# An antibody Fv against a phage transcriptional regulator

An aspartate projects from a helix of the target, the negative regulator of transcription from an Escherichia phage, offering its carboxylate for hydrogen bonds and salt bridges. This study follows a ranked series of antibody Fv variants directed at the surface around it. All structures and binding effects described here come from computation and would have to be confirmed by experiment.

Target sequence: MHMNKRTNRQDWHRADIVAELRKRNMSLAELGRSNHLSSSTLKNALDKRYPKAEKIIADALGMTPQDIWPSRY

Starting Fv: VH: EVQLVQSGAEVKKPGESLKISCKGSGYIDDDYRVGWVRQMPGKGLEWMGMINLHLGTIRYSPSFQGQVTISADKSITTAYLQWSSLKASDTAMYYCARVRYVGAKPKKDPWGQGTLVTVSS VL: DIVMTQTPLSSPVTLGQPASISCRSSQSLSFLLGVHLLSWLQQRPGQPPRLLIYKASDRLSGVPDRFSGSGAGTDFTLKISRVEAEDVGVYYCMQVFTLNRTFGGGTKVEIK

Backbone model:
Amino acid sequence: MHMNKRTNRQDWHRADIVAELRKRNMSLAELGRSNHLSSSTLKNALDKRYPKAEKIIADALGMTPQDIWPSRY
Amino acid sequence: EVQLVQSGAEVKKPGESLKISCKGSGYIDDDYRVGWVRQMPGKGLEWMGMINLHLGTIRYSPSFQGQVTISADKSITTAYLQWSSLKASDTAMYYCARVRYVGAKPKKDPWGQGTLVTVSS
Amino acid sequence: DIVMTQTPLSSPVTLGQPASISCRSSQSLSFLLGVHLLSWLQQRPGQPPRLLIYKASDRLSGVPDRFSGSGAGTDFTLKISRVEAEDVGVYYCMQVFTLNRTFGGGTKVEIK
């Protein structure tokens, strides 16, 4: 009851995440360089739980990881 | 709610350095970002940049890249705005503001009270 | 950078009459689910800015209902249905679509 308002959201599709980054003139490669991680490391967060990479991607969109991947949290 | 308290007004001469602060108090979660805004006398608001205190990432507005340094001390929840060599054109009011995630339902976006910086011979 | 163009520059208004402020962005501020990432700020004389409206149309708690925001995509409007003396100040739109936020040039509302 206390947490029901967020549990019904679906995770974002990876294409939507990439598109939102592109609208902001950002890329996973740029985020990797800026955070001393490879782009393949950031891409792994699109497919599976990786809290550090999730935070980096979410921050670039001005969001929390829970907003993008509610099923993971 | 978080309160932002800025350091006091400064009167400086051209060529001097300056570091002003924006300290957060109250409850602060892991999503803590601080933006800096300049307002020149009689002018509008200008976004200077922001820092994510948790991740350490800094993003400058293009007009301010290389003109100022944004930094923070996470252990005391404080963000900084810094000049290595002040110019008279740096005379302005400087605000800090907490930047929350897009999905947050804000009660109030906290703004600091402002720090007046006056640079004159 | 997203350029925000705000009109008018000045809006002198008779007390009790409406005011309308326009804001146009150089690119769409539309987010998923029909959300528009635009805020309206008020700056009363001698005070810091304060948030009035977020997501284009949502009033912050404590903001009087005479303030309303509308718009979508690139075109947004703030309306004050009946201007009161306390509404004097400068109003700014601000896009929050990118982390590098940008402001409109401001609209001064004053009683004539």
């Amino acid at each position: 009851m206390h947490m029901n308002k967020r549990t019904n959201r679906q995770d974002w599709h990876r294409a939507d995440i990439v598109a939102e980054l592109r609208k902001r003139n950002m890329s996973l490669a740029e985020l990797g360089r800026s955070n001393h991680l490879s782009s393949s490391t950031l891409k792994n967060a699109l497919d599976k739980r990786y809290p550090k990479a999730e935070k980096i991607i979410a921050d670039a969109l001005g969001m929390t990881p829970q907003d993008i991947w509610p099923s993971r949290y | 709610e978080v309160q932002l308290v800025q350091s006091g007004a400064e009167v400086k001469k051209p060529g001097e350095s300056l570091k002003i602060s924006c300290k957060g108090s109250g409850y602060i979660d892991d999503d803590y970002r601080v933006g800096w805004v300049r307002q020149m006398p009689g002018k509008g608001l200008e976004w200077m940049g922001m820092i994510n205190l948790h991740l350490g990432t800094i993003r400058y507005s293009p007009s301010f890249q290389g003109q100022v340094t944004i930094s923070a001390d996470k252990s005391i929840t404080t963000a900084y705005l810094q000049w290595s060599s002040l110019k008279a054109s740096d005379t302005a009011m400087y605000y800090c503001a907490r930047v929350r995630y897009v999905g947050a339902k804000p009660k109030k976006d906290p703004w600091g009270q402002g720090t007046l910086v006056t640079v004159s011979s | 950078d997203i350029v925000m163009t705000q009109t008018p520059l000045s809006s002198p208004v008779t007390l009790g009459q409406p005011a309308s402020i326009s804001c146009r962005s150089s690119q769409s501020l539309s987010f998923l689910l029909g959300v528009h990432l635009l805020s309206w700020l008020q700056q009363r004389p001698g005070q810091p800015p304060r948030l009035l409206i977020y997501k284009a149309s949502d009033r912050l708690s404590g903001v009087p209902d005479r303030f309303s925001g509308s718009g979508a995509g690139t075109d947004f409007t703030l309306k004050i249905s009946r201007v009161e003396a306390e509404d004097v100040g400068v109003y700014y739109c601000m896009q929050v679509f990118t982390l590098n936020r940008t402001f409109g040039g401001g609209t001064k509302v004053e009683i004539k």

Numbering is sequential along each chain, without an antibody scheme. Binder residues are labelled heavy or light, and all others belong to the target.

The aspartate is Asp59. In the starting model it forms a salt bridge with heavy Arg33 and hydrogen bonds with heavy Asn52 and Thr57. Heavy Tyr101 and Val102 lie along the adjoining loop, Gly62 to Thr64. Light Phe31 and Leu32 cover Trp12, while CDR-L3 meets Lys23, Arg24 and Ala60. Each variant is made from the parent, the best design up to that point.

## 1. Light Leu32Asn and Leu99Ile

With light Leu32Asn and Leu99Ile, predicted binding weakens. In the parent, light Leu32 rests on Trp12 and light Leu99 on Ala60. Asparagine brings a polar amide to a hydrophobic contact, and isoleucine moves a branch closer to the backbone. Either could disturb the fit, but the variant has no reliable modelled placement to examine. The parent stays.

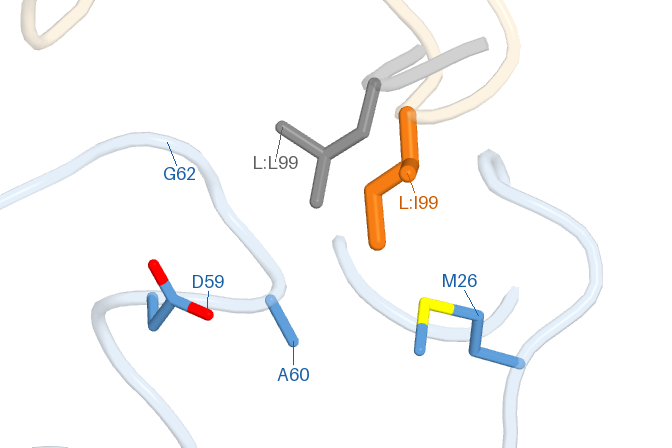
Light Leu99Ile, with the old side chain in gray, the new one in orange and target Met26, Asp59, Ala60 and Gly62 in blue. The close-ups each come from a single predicted structure, whose polar contacts are dashed; the description keeps to bonds found in a majority of the models.

## 2. Heavy Asn52Arg and Tyr101His

The variant carrying heavy Asn52Arg and Tyr101His is predicted to be a far weaker binder than the parent. Heavy Asn52 hydrogen-bonds to Asp59, and heavy Tyr101 lies against Met63 and Thr64. Arginine complements the aspartate's charge but may be too long here, while histidine offers a smaller ring. The variant's geometry is too uncertain to apportion the loss, and neither replacement is kept.

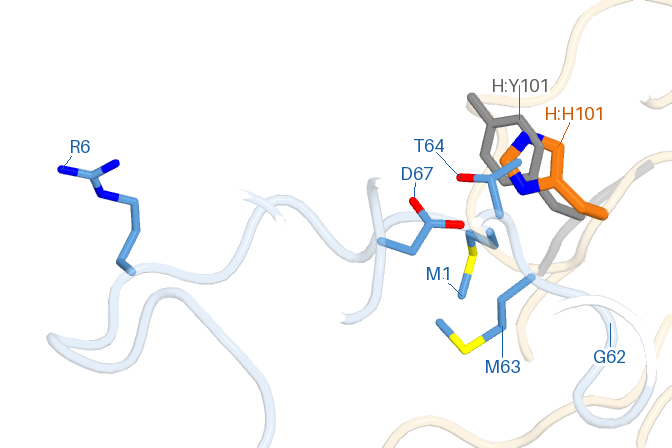
Heavy Tyr101His beside target Arg6, Met63, Thr64 and Asp67.

## 3. Light Phe97Gln and Thr98Gln

Here light Phe97Gln and Thr98Gln are examined, and computed binding is diminished. In the parent, light Phe97 leans on Lys23 and Arg24, and light Thr98 also meets Arg24. The stems of these basic residues are nonpolar, and flexible glutamines probably cover them less well, although no dependable model of the variant shows this. The pair is set aside.

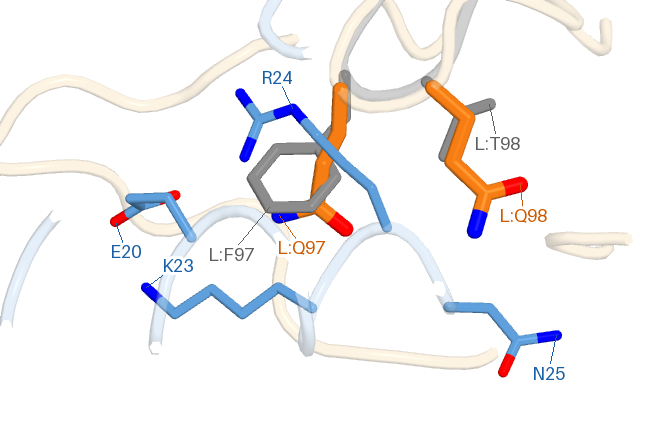
Light Phe97Gln and Thr98Gln with target Glu20, Lys23, Arg24 and Asn25.

## 4. Heavy His54Gln and Val102Ser

With heavy His54Gln and Val102Ser, predicted binding holds steady. Heavy His54 only grazes Lys55, and glutamine finds no lasting partner. Heavy Val102 holds Gly62 through packing and a main-chain hydrogen bond, whereas serine bonds to Arg6. Heavy Arg33 gives up its Asp59 salt bridge and takes over at Gly62, which may offset the loss there. The parent is retained.

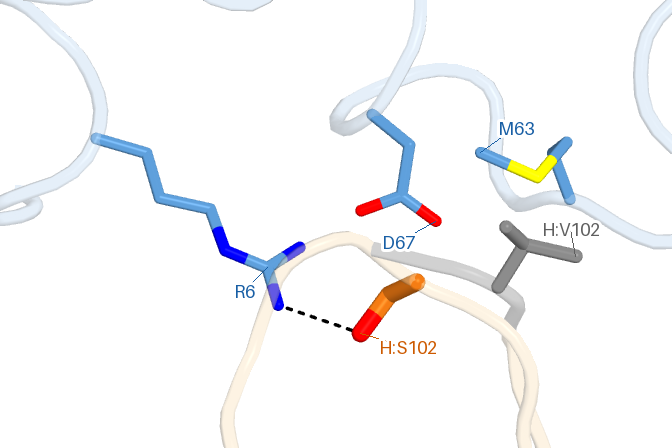
Heavy Val102Ser near target Arg6, Met63 and Asp67, with the old binder superimposed on the new pose.

## 5. Light Phe31Ser and Leu32Val

The light Phe31Ser and Leu32Val variant is modelled as neither stronger nor weaker than the parent. The ring of light Phe31 spans Trp12, Glu20 and Met63, while serine merely brushes Met63. Light Val32 keeps the Trp12 contact, adds Glu20 and bonds through its backbone to Arg9, and heavy Asp30 gains a salt bridge with Arg6. These gains may compensate for the missing ring. Neither replacement goes forward.

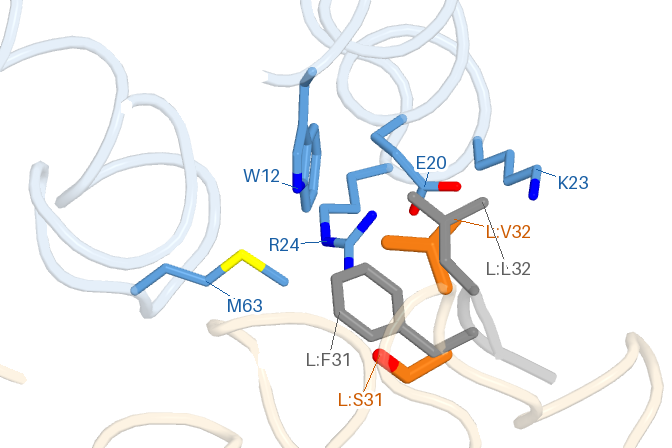
Light Phe31Ser and Leu32Val with target Trp12, Glu20, Arg24 and Met63.

## 6. Light Phe31Val and Leu37Tyr

Here light Phe31Val is paired with light Leu37Tyr, and predicted binding is greatly diminished. Valine removes the ring from Trp12, Glu20 and Met63, and tyrosine enlarges a residue that scarcely reaches Arg24. No trustworthy arrangement of the complex emerges. Because variant 5 tolerates loss of the ring, suspicion falls on the tyrosine, though this pair cannot settle the matter. The parent stands.

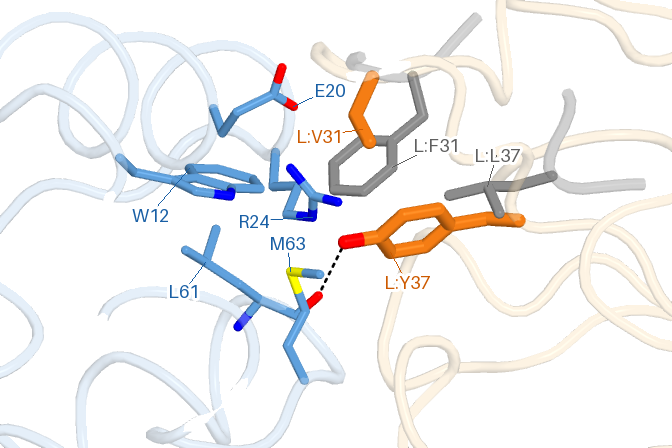
Light Phe31Val and Leu37Tyr among target Trp12, Glu20, Arg24, Leu61 and Met63.

## 7. Heavy Gly103Leu and light Leu99Asn

With heavy Gly103Leu and light Leu99Asn, predicted binding improves greatly. Where glycine hardly meets Asp67, heavy Leu103 packs against both Met63 and Asp67. Light Asn99 exchanges leucine's packing on Ala60 for a hydrogen bond to that residue's backbone. Around Asp59, heavy Arg59 takes over the salt bridge from heavy Arg33, and heavy Tyr101 gains a hydrogen bond as heavy Thr57 loses its own.

Added nonpolar burial and a well-placed amide could both contribute, and their shares cannot be separated. This variant becomes the parent.

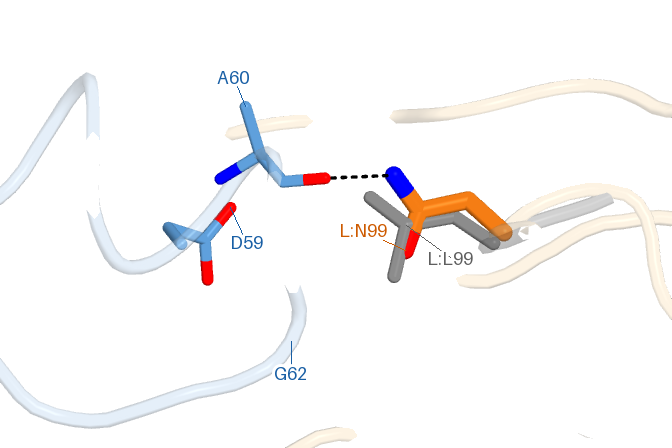
Light Leu99Asn beside target Asp59, Ala60 and Gly62.

## 8. Light Phe97Tyr

The light Phe97Tyr variant is expected to bind about as well as its parent. Tyrosine preserves the packing and backbone hydrogen bond at Arg24 and adds a hydrogen bond to Glu20. However, it no longer rests on Lys23, and light Leu32 leaves Trp12. The polar gain seems to balance the lost packing, and phenylalanine stays.

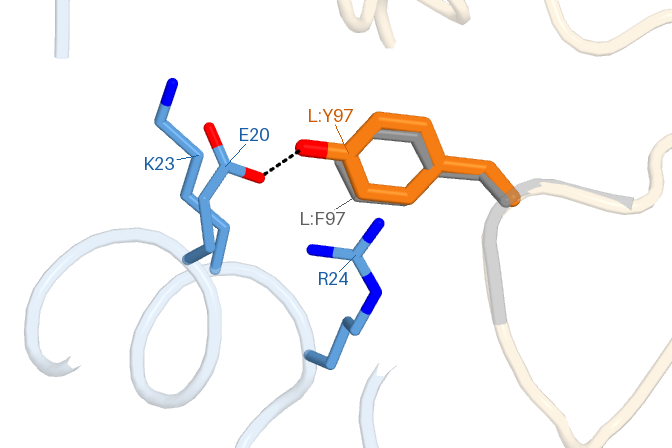
Light Phe97Tyr with target Glu20, Lys23 and Arg24.

## 9. Heavy Asp31Asn and light Phe31Met

Here heavy Asp31Asn and light Phe31Met are examined, and computed binding is enhanced. Heavy position 31 loses a charge but has no persistent target contact in either form. Light Met31 keeps the ring's contacts with Trp12 and Met63 and relinquishes Glu20 and Arg24. Its neighbour, light Leu32, now reaches Asp16 and bonds through its backbone to Glu20.

A flexible methionine may let CDR-L1 settle against the helix, although the charge change could also matter. Both replacements pass into the new parent.

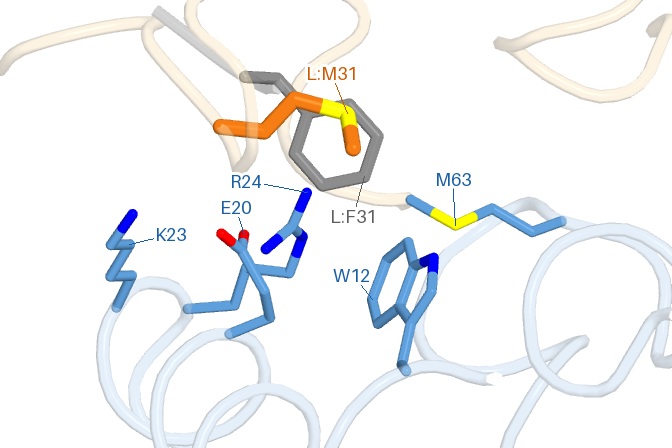
Light Phe31Met among target Trp12, Glu20, Arg24 and Met63.

## 10. Light Leu37Tyr

With light Leu37Tyr alone, predicted binding weakens sharply. Leucine skims Arg24, and tyrosine makes only glancing contact with Arg24 and Met63. Heavy Val102 loses Met63 and light Leu32 loses its packing on Glu20, while the heavy chain gains polar contacts to Lys55 and Asp59.

These exchanges do not explain so large a fall. The bulkier ring may crowd the binder's own loops, which would also fit variant 6. Leucine is retained.

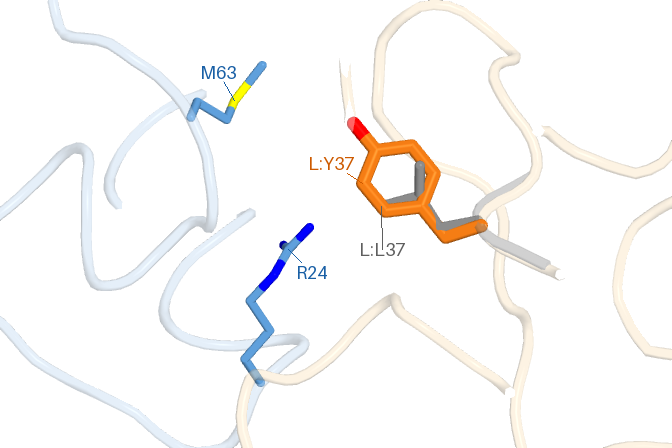
Light Leu37Tyr near target Arg24 and Met63.

## 11. Light Gln27Ala and Leu32His

The light Gln27Ala and Leu32His variant is predicted to be neither stronger nor weaker. Alanine removes only a marginal contact with Lys23. Light His32 reproduces leucine's packing on Trp12, Asp16 and Glu20, along with the backbone hydrogen bond to Glu20. A bond made by the main chain can survive a change of side chain, which may account for some of this tolerance. The parent is unchanged.

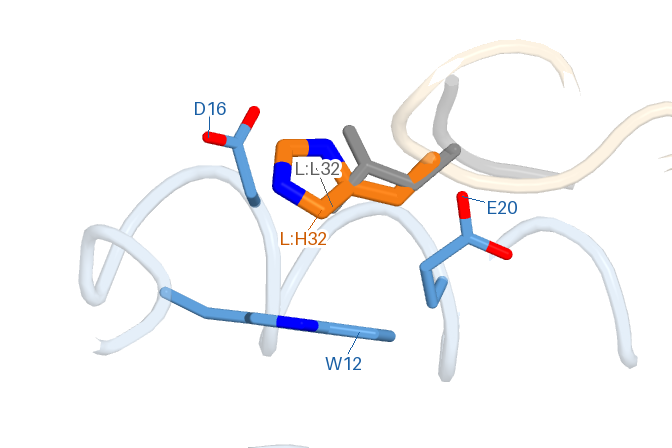
Light Leu32His beside target Trp12, Asp16 and Glu20.

## 12. Heavy Arg33Thr

Here heavy Arg33Thr is examined, and modelled binding is essentially unaffected. In this parent the arginine only skirts Asp59 and Gly62, and threonine retains a faint contact with Asp59. With heavy Arg59 supplying the salt bridge, the charge at heavy position 33 appears dispensable. The replacement is not adopted.

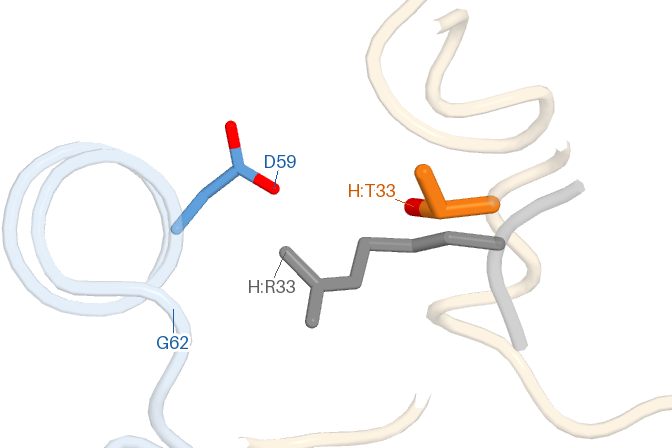
Heavy Arg33Thr with target Asp59 and Gly62.

## 13. Heavy Arg59Pro and light Met31Tyr

With heavy Arg59Pro and light Met31Tyr, predicted binding falls steeply. Proline forfeits the salt bridge to target Asp59 and may strain the local backbone. Light Tyr31 still covers Trp12 and Met63, but light Leu32 loses its hold on Asp16 and Glu20, backbone bond included. That undoes contacts gained in variant 9 and suggests that a ring here hinders its neighbour. Either replacement could be responsible, and both are dropped.

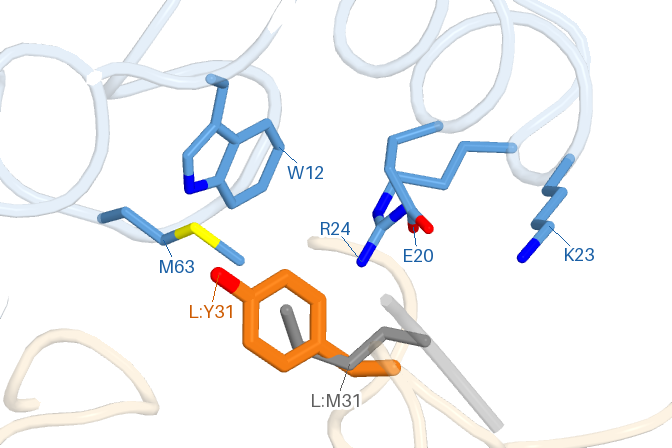
Light Met31Tyr among target Trp12, Glu20, Arg24 and Met63.

## 14. Heavy Tyr101Asn

The heavy Tyr101Asn variant is predicted to be a slightly stronger binder than its parent. Tyrosine lies on Met63 and Thr64, whereas asparagine keeps Met63 and hydrogen-bonds to Asp67. Heavy Asn31 now meets Thr64, and heavy Arg33 bonds to the backbone of Gly62. A short hydrogen-bond donor seems to suit this spot between a methionine and a carboxylate. The variant becomes the parent.

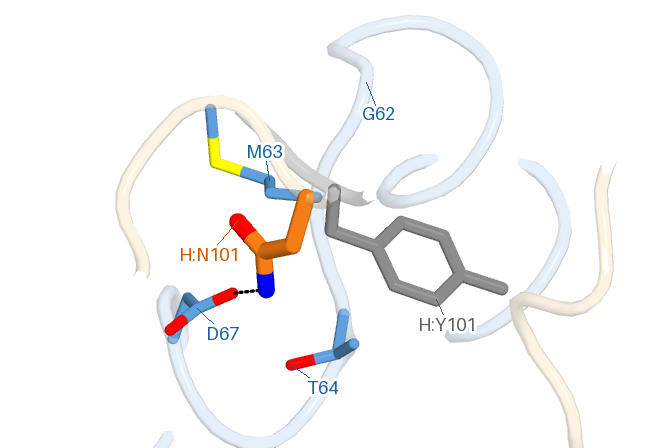
Heavy Tyr101Asn beside target Gly62, Met63, Thr64 and Asp67.

## 15. Light Phe97Gln

Here light Phe97Gln is examined alone, and computed binding is diminished. The backbone hydrogen bond to Arg24 survives, but the packing against Lys23 and Arg24 disappears. New contacts elsewhere, including a salt bridge from heavy Arg33 to Asp59, apparently fail to compensate. In agreement with variant 3, the ring's nonpolar surface seems to matter, and phenylalanine remains.

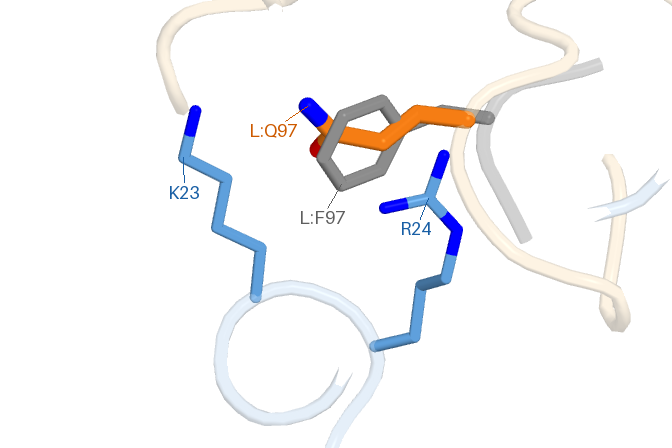
Light Phe97Gln with target Lys23 and Arg24.

## 16. Heavy Asp30Ser and light Leu32Tyr

With heavy Asp30Ser and light Leu32Tyr, predicted binding holds steady. Serine stays against Lys55 but loses the aspartate's salt bridge to it. Light Tyr32 maintains leucine's contacts with Trp12, Asp16 and Glu20, as histidine does in variant 11. The Lys55 bridge may be worth little, or a new one between heavy Arg33 and Asp59 may offset it. The parent is kept.

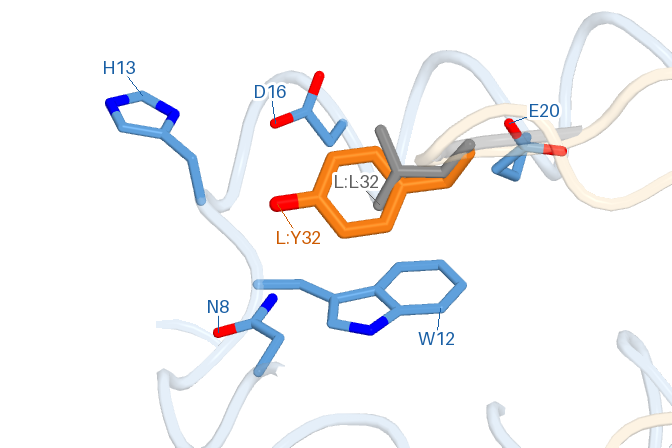
Light Leu32Tyr near target Trp12, His13, Asp16 and Glu20.

## 17. Heavy Asp30Gln and light Phe97Trp

The variant with heavy Asp30Gln and light Phe97Trp is modelled as much the weaker binder. Heavy Gln30 loses both the salt bridge and close packing at Lys55, and heavy Leu55 also parts from that lysine. Light Trp97 keeps phenylalanine's contacts with Lys23 and Arg24.

Since variant 16 tolerates loss of the bridge, the likelier causes are poorer packing around Lys55 or a shift imposed by the larger indole. Neither replacement is carried forward.

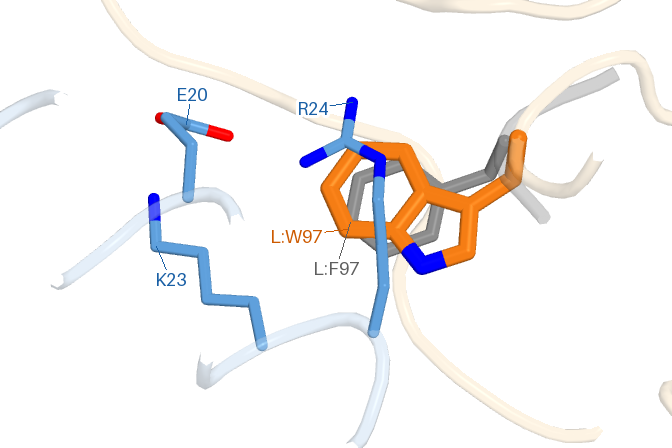
Light Phe97Trp beside target Glu20, Lys23 and Arg24.

## 18. Heavy Arg59Lys and light Asn99Arg

Here heavy Arg59Lys and light Asn99Arg are combined, leaving predicted binding about the same. Despite its charge, lysine does not maintain the salt bridge to target Asp59. Light Arg99 lies against Ala60 without asparagine's hydrogen bond. Heavy Arg33 and Thr57 re-engage Asp59, which suggests that this carboxylate can change partners at little cost. The parent stays.

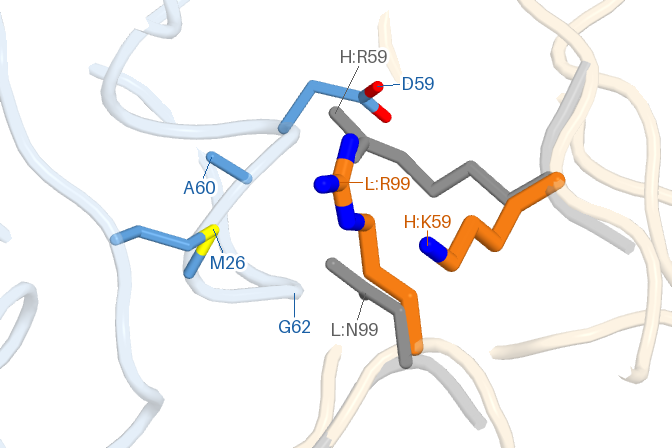
Light Asn99Arg and heavy Arg59Lys with target Met26, Asp59, Ala60 and Gly62.

## 19. Heavy Asn101Ser

With heavy Asn101Ser, computed binding holds steady. Like asparagine, serine touches Met63 and hydrogen-bonds to Asp67, while the packing of heavy Val102 moves from Gly62 to Met63. A hydroxyl apparently serves as well as an amide here. Asparagine is retained.

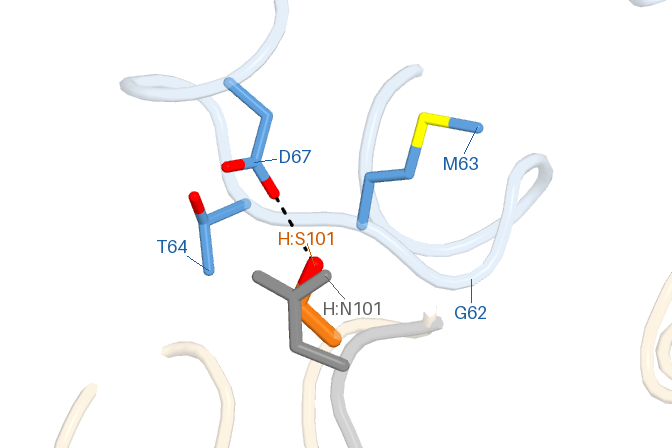
Heavy Asn101Ser beside target Gly62, Met63, Thr64 and Asp67.

## The final design and the target's preferences

The best of the series is variant 14, which carries heavy Asp31Asn, Tyr101Asn and Gly103Leu with light Phe31Met and Leu99Asn. It is predicted to bind far better than the starting Fv, and its interface is modelled with confidence.

Final Fv: VH: EVQLVQSGAEVKKPGESLKISCKGSGYIDDNYRVGWVRQMPGKGLEWMGMINLHLGTIRYSPSFQGQVTISADKSITTAYLQWSSLKASDTAMYYCARVRNVLAKPKKDPWGQGTLVTVSS VL: DIVMTQTPLSSPVTLGQPASISCRSSQSLSMLLGVHLLSWLQQRPGQPPRLLIYKASDRLSGVPDRFSGSGAGTDFTLKISRVEAEDVGVYYCMQVFTNNRTFGGGTKVEIK

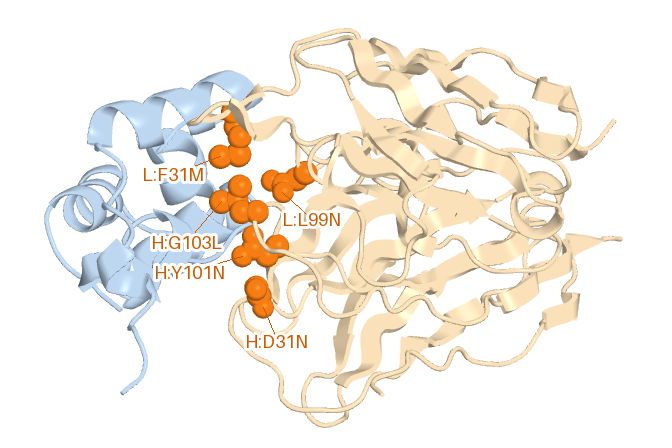
The whole final complex, with the target in pale blue, the binder in pale orange and the side chains that differ from the start as orange spheres.

At target Asp59, the predictions favor a hydrogen bond from heavy Asn52 and a salt bridge from an arginine, at either heavy position 59 or 33. Nearby, heavy Asp30 and Leu55 cover Lys55, and heavy Val102 pairs with the backbone of Gly62. The largest predicted gain comes jointly from a leucine at heavy 103, against Met63 and Asp67, and an asparagine at light 99, bonded to the Ala60 backbone. A short donor to Asp67, asparagine or serine, is mildly preferred at heavy 101.

Across Trp12 and the helix bearing Glu20, the favored arrangement has a flexible methionine at light 31 and a backbone hydrogen bond from light 32, where leucine, histidine and tyrosine all fit. Light 97 is best served by a phenylalanine or tyrosine ring against Arg24.

The clearest things to avoid are tyrosine at light 37 and glutamine at light 97, each of which lowers predicted binding on its own. Arginine at heavy 52, proline at heavy 59, histidine at heavy 101, glutamine at heavy 30, tyrosine at light 31 and tryptophan at light 97 also call for caution, although the large predicted losses that accompany them come only from paired replacements.